Tuning a minibinder against a Streptomyces STAS domain

The target is a STAS domain-containing protein from Streptomyces, and the sequence used here may be just one domain of it. The binding site spans a strand, the helix beside it and the loop between them. The binder is a 63-residue miniprotein.

Target sequence: MTVPGRGVLRVLRVAGEVDIDTAPVLQFALQQSVADRPHTTVVDLSALVFGDSSTLNALIRAHHRLPALVITGPLRPTVRRLFTLSGLEDFFTTAPDTGTVVKRVTAP

Starting binder: MKVIIDFLNNRIDIFTEDGKMYLRVYVYDPSDPDGEKVYEYDLGENYEEDAKEAFKEAKELLQ

Computed backbone of the complex, before any changes:
């Protein structure tokens, strides 16, 4: 069996805190999606407790390199403010949750 | 901090602990007493090429 989601969907569930010291984990995961080229990459931030500019930079870079990147929540208030205060709330494609994106991709 | 990638019955966790990056692969295996086999790769700090190779090997385990 080939790696599921290679041709259609990959979901990256991000948990914990992303800052300059931990951003390499997110960067590496996104880079593997860039290399594998699924049609859609979901970055699920519902378990993200804290993010900063290193989070945004990683996502922006991935946006430019992936066929499609979708950010899903629900976002915790501090994470939502990160996007709002950075002026990026309209830059990314978003969906309310990962289940919504999965249903859309796997619907008959 | 971790990133979790699910592949049907399998999972890849990418995480940091004590300043080091790890890749942990959970492969569904009903013949195993725990129902799965676990493989771990220590990627160290800032090892981009080693991390790419480890991820490639992890994907092969899922086939």
């Amino acid at each position: 069996m080939t790696v599921p989601g290679r041709g259609v969907l990959r979901v990256l569930r991000v948990a914990g805190e992303v800052d300059i010291d931990t951003a390499p984990v997110l960067q590496f995961a996104l880079q593997q999606s860039v290399a594998d080229r699924p049609h859609t990459t979901v970055v699920d931030l519902s378990a993200l407790v804290f993010g900063d500019s290193s989070t945004l930079n990683a996502l922006i870079r991935a946006h430019h390199r992936l066929p499609a990147l979708v950010i899903t929540g629900p976002l915790r208030p501090t994470v939502r403010r990160l996007f709002t205060l950075s002026g990026l709330e309209d830059f990314f494609t978003t969906a309310p949750d990962t289940g919504t994106v999965v249903k859309r991709v796997t619907a008959p | 901090m971790k990133v979790i990638i699910d592949f049907l019955n399998n999972r890849i966790d990418i995480f940091t602990e004590d300043g080091k990056m790890y890749l942990r692969v959970y492969v569904y295996d009903p013949s195993d007493p725990d129902g799965e086999k676990v493989y771990e790769y220590d990627l160290g700090e800032n090892y981009e090429e080693d991390a790419k190779e480890a991820f490639k090997e992890a994907k092969e385990l899922l086939q």

The structures and outcomes described here are predictions from a model, and none has been checked by experiment.

The binder's first strand pairs with the target strand running from R10 to A15. Its sheet and helix face the target helix that carries V25, F28 and Q32. Each trial makes one or more swaps in the baseline, meaning the best design so far, and is compared with it.

Problem: Binder F7, on the first strand, rests against target V3, P4 and R10. With F7H, would the binder be predicted to hold on more firmly?

Solution: No, about as firmly as before. Histidine makes no lasting target contact, which suggests that the phenylalanine's contacts contribute little. The baseline stays.

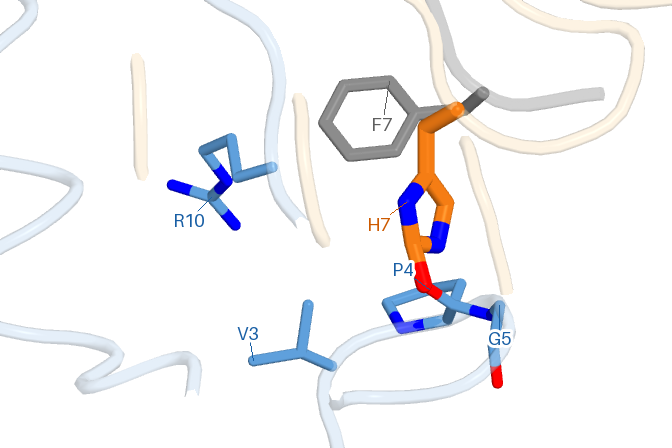
F7H near target V3, P4 and R10, with the old side chain gray, the new one orange and target residues blue. Dashes in these pictures mark polar contacts in a single prediction; the text goes by what most predictions agree on, which may be fewer bonds.

Problem: Binder Q63, the last residue in the chain, has no stable contact with the target. How does Q63N alter predicted recognition?

Solution: Recognition is essentially unchanged. The shorter amide also stays out of the interface, and the swap is not kept.

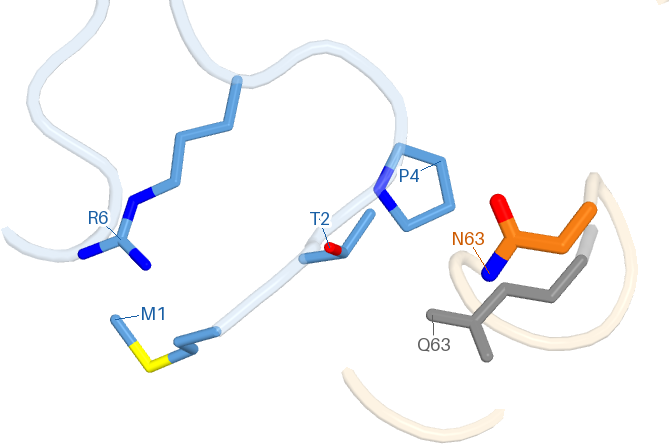
Q63N with target M1, T2, P4 and R6.

Problem: Binder M1 begins the first strand, nestled among target E17, V18, T22, V25 and L26. Is M1W a gain, a loss or neutral for predicted binding?

Solution: A large loss. The model cannot place this variant with confidence. Methionine is slender and flexible, and a rigid indole probably fits this mostly nonpolar pocket poorly.

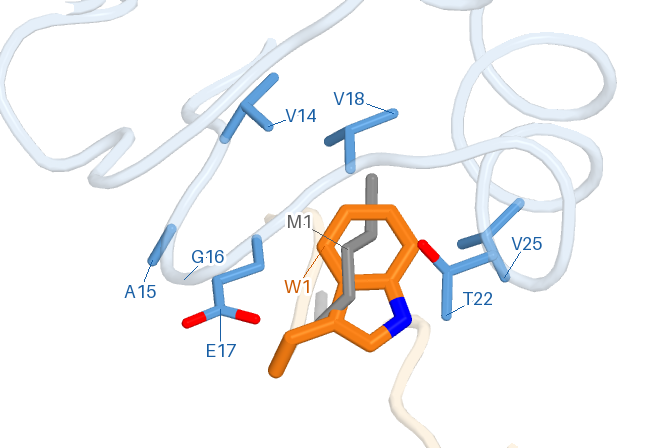
M1W with target E17, V18, T22 and V25.

Problem: Binder I4 forms a backbone hydrogen bond with target R13 and also lies against it. After I4T, is the binder expected to bind more or less avidly?

Solution: Apparently neither, so the baseline stays. Threonine keeps both contacts. Binder V3 picks up target V14 and binder D6 gains a backbone bond to target V11, while binder I5 loses target L12. Like isoleucine, threonine branches at its first side-chain carbon, a shape that suits strands and may explain the tolerance.

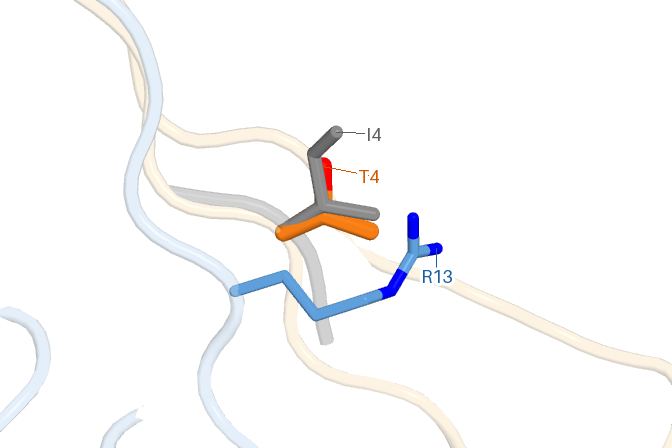
I4T beside target R13.

Problem: Binder N10, on the second strand, makes no persistent target contact. True or false: N10M and the baseline are predicted to bind about equally?

Solution: False; the variant is predicted to bind worse, and its placement is uncertain. The contacts do not explain why.

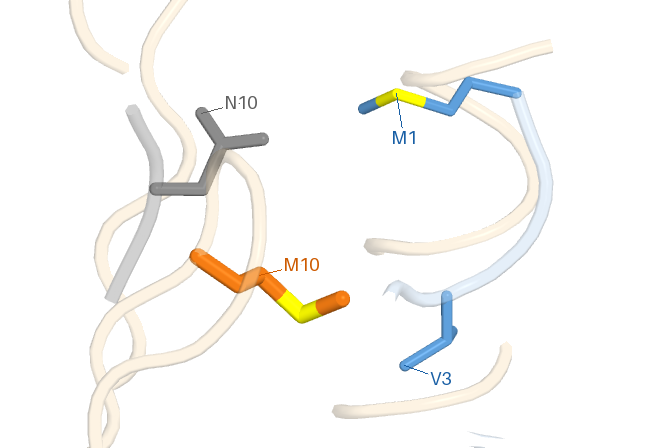
N10M with target M1 and V3.

Problem: Binder D6, on the first strand, forms a salt bridge with target R13. Would D6P give a firmer predicted grip?

Solution: Yes, and it becomes the baseline. The salt bridge goes, proline settles against target V11, and binder I5 loses touch with target R10. Proline's ring restricts the backbone, which may hold this end of the strand in a useful shape and outweigh the lost charge pair.

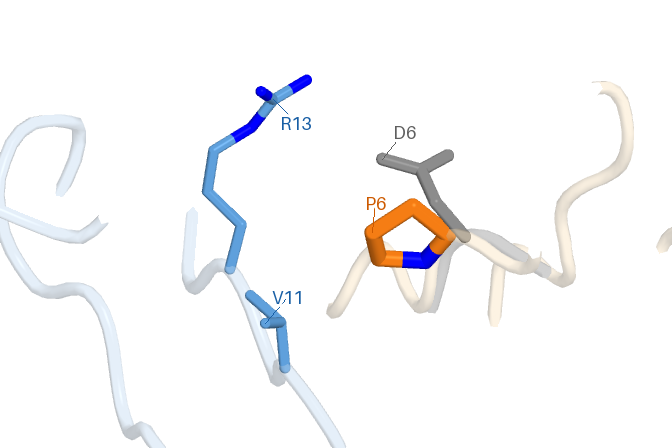
D6P with target V11 and R13.

Problem: Binder K2 pairs with target A15 through a backbone hydrogen bond. What does K2Y do to recognition in the model?

Solution: Recognition worsens. Tyrosine keeps the bond and adds packing against A15, but binder V3 loses target L26. The bulky ring may nudge the strand out of its best fit.

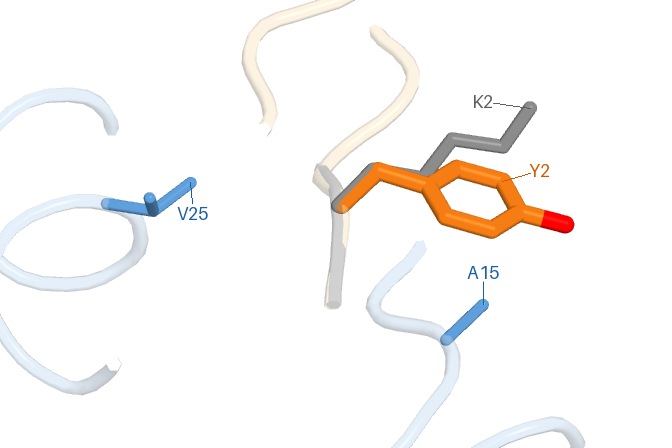
K2Y with target A15 and V25.

Problem: Binder K52, on the helix, only grazes target F28 and Q32. Is K52Q a predicted gain, a loss or neutral?

Solution: Neutral, and it is not kept. Glutamine brushes the same residues plus target Q31, so the charge on this rim position seems to matter little.

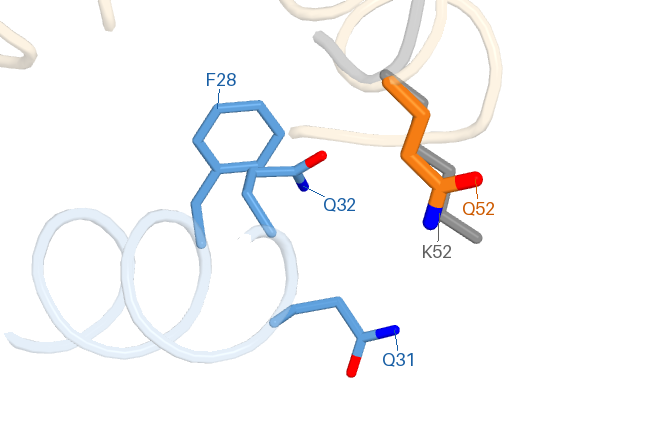
K52Q with target F28, Q31 and Q32.

Problem: Binder P6 sits against target V11. After P6T, is predicted binding more or less avid?

Solution: Much less avid, it seems. The binder shifts, and its K2, I4 and T6 now make backbone bonds with target E17, A15 and R13, respectively. The strand pairing has slipped by two residues. Binder V3 reaches target T22, but binder M1 loses target E17, V18 and T22. Proline lacks a backbone NH to donate, so it may discourage this alternative pairing.

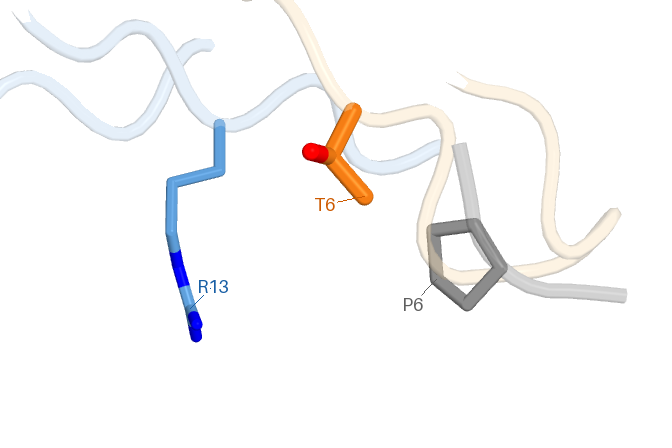
P6T beside target R13.

Problem: Binder M1 occupies its pocket by target V18 and L26, while binder F55, on the helix, contacts target F28 and Q32. True or false: M1N/F55A and the baseline bind about equally in the model?

Solution: False; predicted binding is far worse, with no reliable placement. Both swaps remove nonpolar surface from the interface, but this trial cannot divide the blame between them.

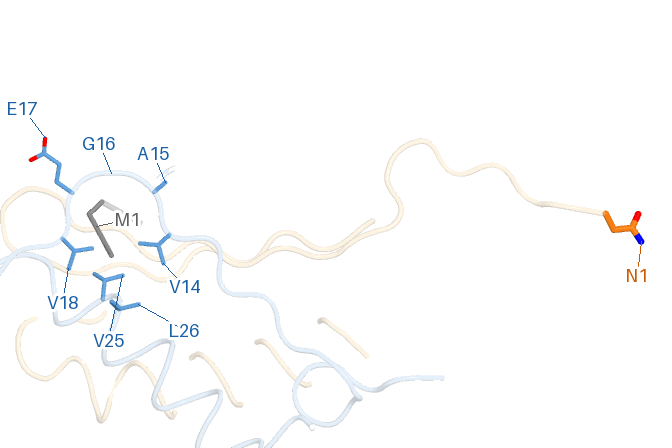
M1N, from the M1N/F55A pair, with target E17, V18, V25 and L26.

Problem: Binder M1 touches target E17 as well as V18, T22, V25 and L26. Would M1K be expected to hold the target more firmly?

Solution: No, far less firmly, and the model finds no convincing pose. Lysine is long and flexible like methionine, but burying its charge among nonpolar residues is probably costly, even with E17 nearby.

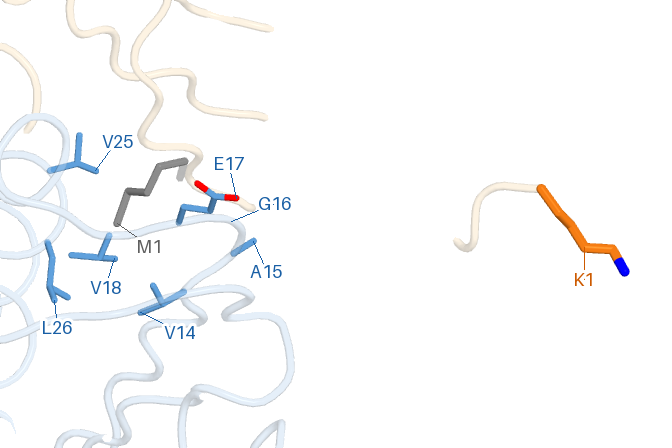
M1K with target E17, V18, V25 and L26.

Problem: On the binder's helix, A51 contacts target F28, while L62 has no regular partner on the target. How does A51L/L62I alter predicted recognition?

Solution: Recognition improves, and both swaps enter the baseline. L51 still meets F28, and I62 stays off the interface. Three contacts disappear: binder V3 with target L26, binder I14 with target A29, and binder M21 with target F28. Leucine may cover the F28 ring better than alanine does, though neither swap is tested alone.

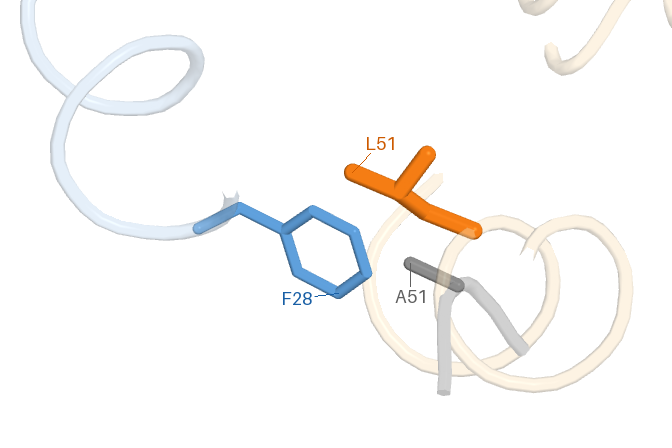
A51L, from the A51L/L62I pair, beside target F28.

Problem: Binder F55 lies against target F28 and Q32. Does the model make F55I a gain, a loss or neutral?

Solution: A large loss. Isoleucine reaches both residues. Binder I14 regains target A29 and binder M21 meets target P24, while binder T16 loses target V25. A smaller, branched side chain probably cannot replace a broad aromatic face, and it is less at home in a helix.

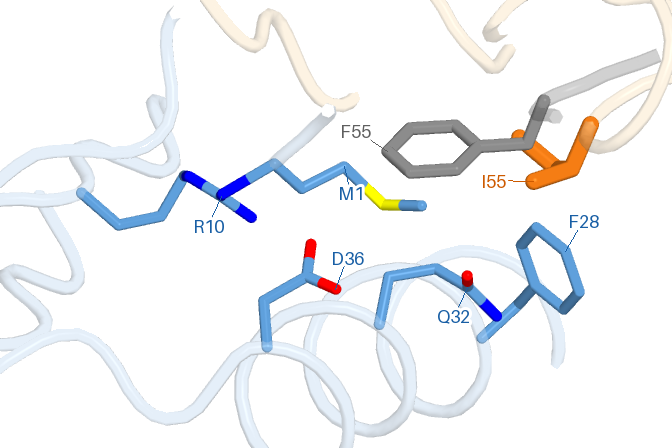
F55I with target F28, Q32 and D36.

Problem: Binder I14, on the second strand, presses against target V25 and F28. After I14V, should we expect more or less avid binding?

Solution: Much less avid, it seems. Valine keeps the same partners, so the contacts alone do not account for the drop. Losing one carbon may leave a gap in a snug hydrophobic cluster.

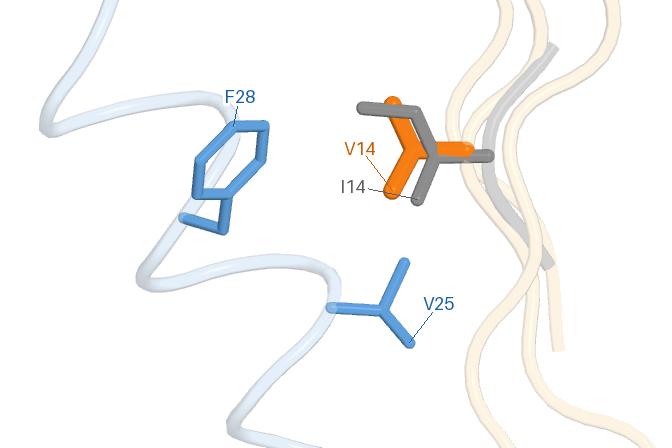
I14V with target V25 and F28.

Problem: Binder F55 contacts target F28 and Q32. True or false: F55W and the baseline have about equal predicted binding?

Solution: False; the variant is predicted to bind better and becomes the baseline. Tryptophan keeps both contacts and adds a hydrogen bond to Q32. Binder I4 gains packing against target R13, while binder K59 comes close to the like-charged target R10. The indole offers both a wide aromatic face and a hydrogen bond donor, which likely suits this partly polar patch.

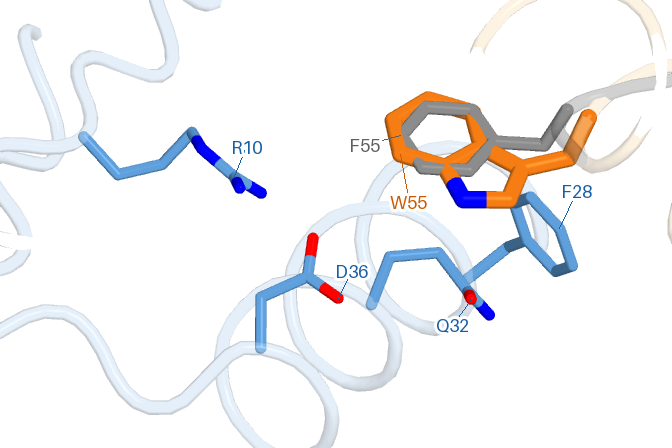
F55W with target R10, F28, Q32 and D36.

Problem: Binder K2 has its backbone bond to target A15. With K2A, would the modelled hold be firmer?

Solution: No, about the same, so the baseline stays. The bond persists, and binder V3 regains target L26. The position seems to work mainly through its backbone, though tyrosine's result suggests a limit on bulk.

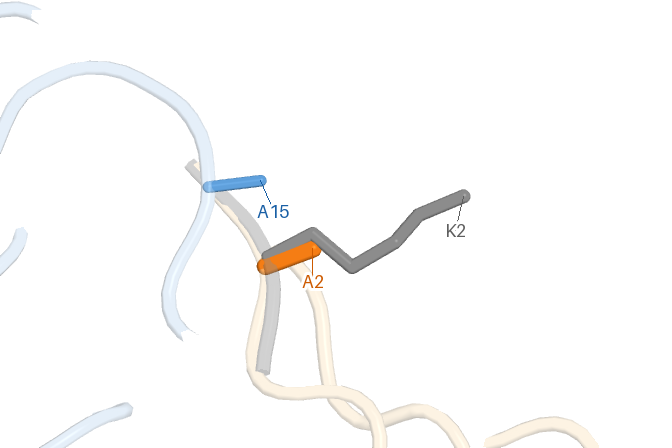
K2A beside target A15.

Problem: Binder I4 hydrogen bonds to and rests against target R13, and binder L51 contacts target F28. How does I4L/L51K change predicted recognition?

Solution: Recognition worsens sharply, and the binder's placement becomes uncertain. Lysine brings a charge to a hydrophobic contact, and leucine favors strands less than isoleucine does. Either or both could be responsible.

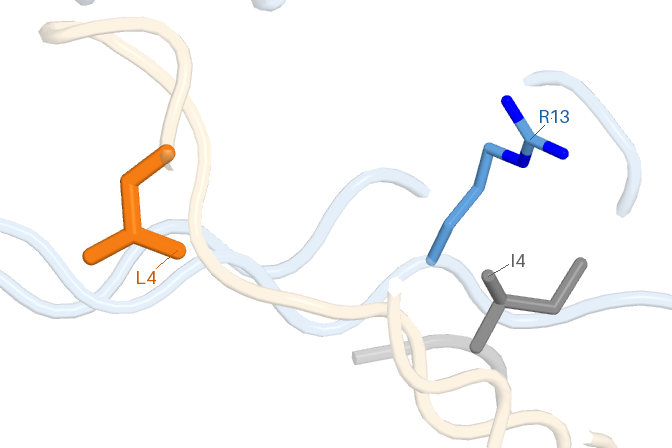
I4L, from the I4L/L51K pair, beside target R13.

The best design overall carries D6P/A51L/F55W/L62I. It is predicted to bind far better than the starting binder, and the model is confident in its interface.

Final binder: MKVIIPFLNNRIDIFTEDGKMYLRVYVYDPSDPDGEKVYEYDLGENYEEDLKEAWKEAKELIQ

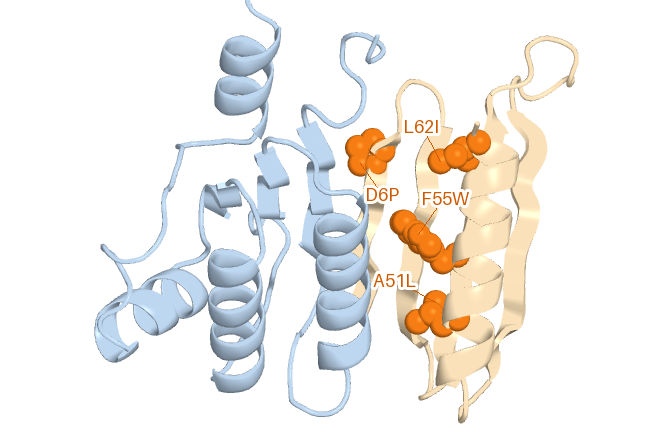
The final complex, with the target pale blue, the binder pale orange and the side chains that differ from the start as orange spheres.

The predictions favor a binder strand whose positions 2 and 4 make backbone bonds to target A15 and R13. Lysine or alanine serves at 2, and isoleucine or threonine at 4. Methionine at binder position 1 fills the pocket by target V18 and L26, and proline at 6 beats both aspartate and threonine.

Against the target helix, the model favors nonpolar cover for V25 and F28, with isoleucine at binder position 14 and probably leucine at 51. Position 55 wants an aromatic ring, preferably tryptophan, which also hydrogen bonds to target Q32. Binder V3 and I5 against target L12, and the salt bridge from binder K59 to target D36, are present in the final interface but never varied.

Binder positions 7, 52 and 63 tolerate the swaps tried. The predictions argue against tryptophan or lysine at 1, tyrosine at 2, methionine at 10, smaller side chains at 14 or 55, and changes that let the paired strand slip.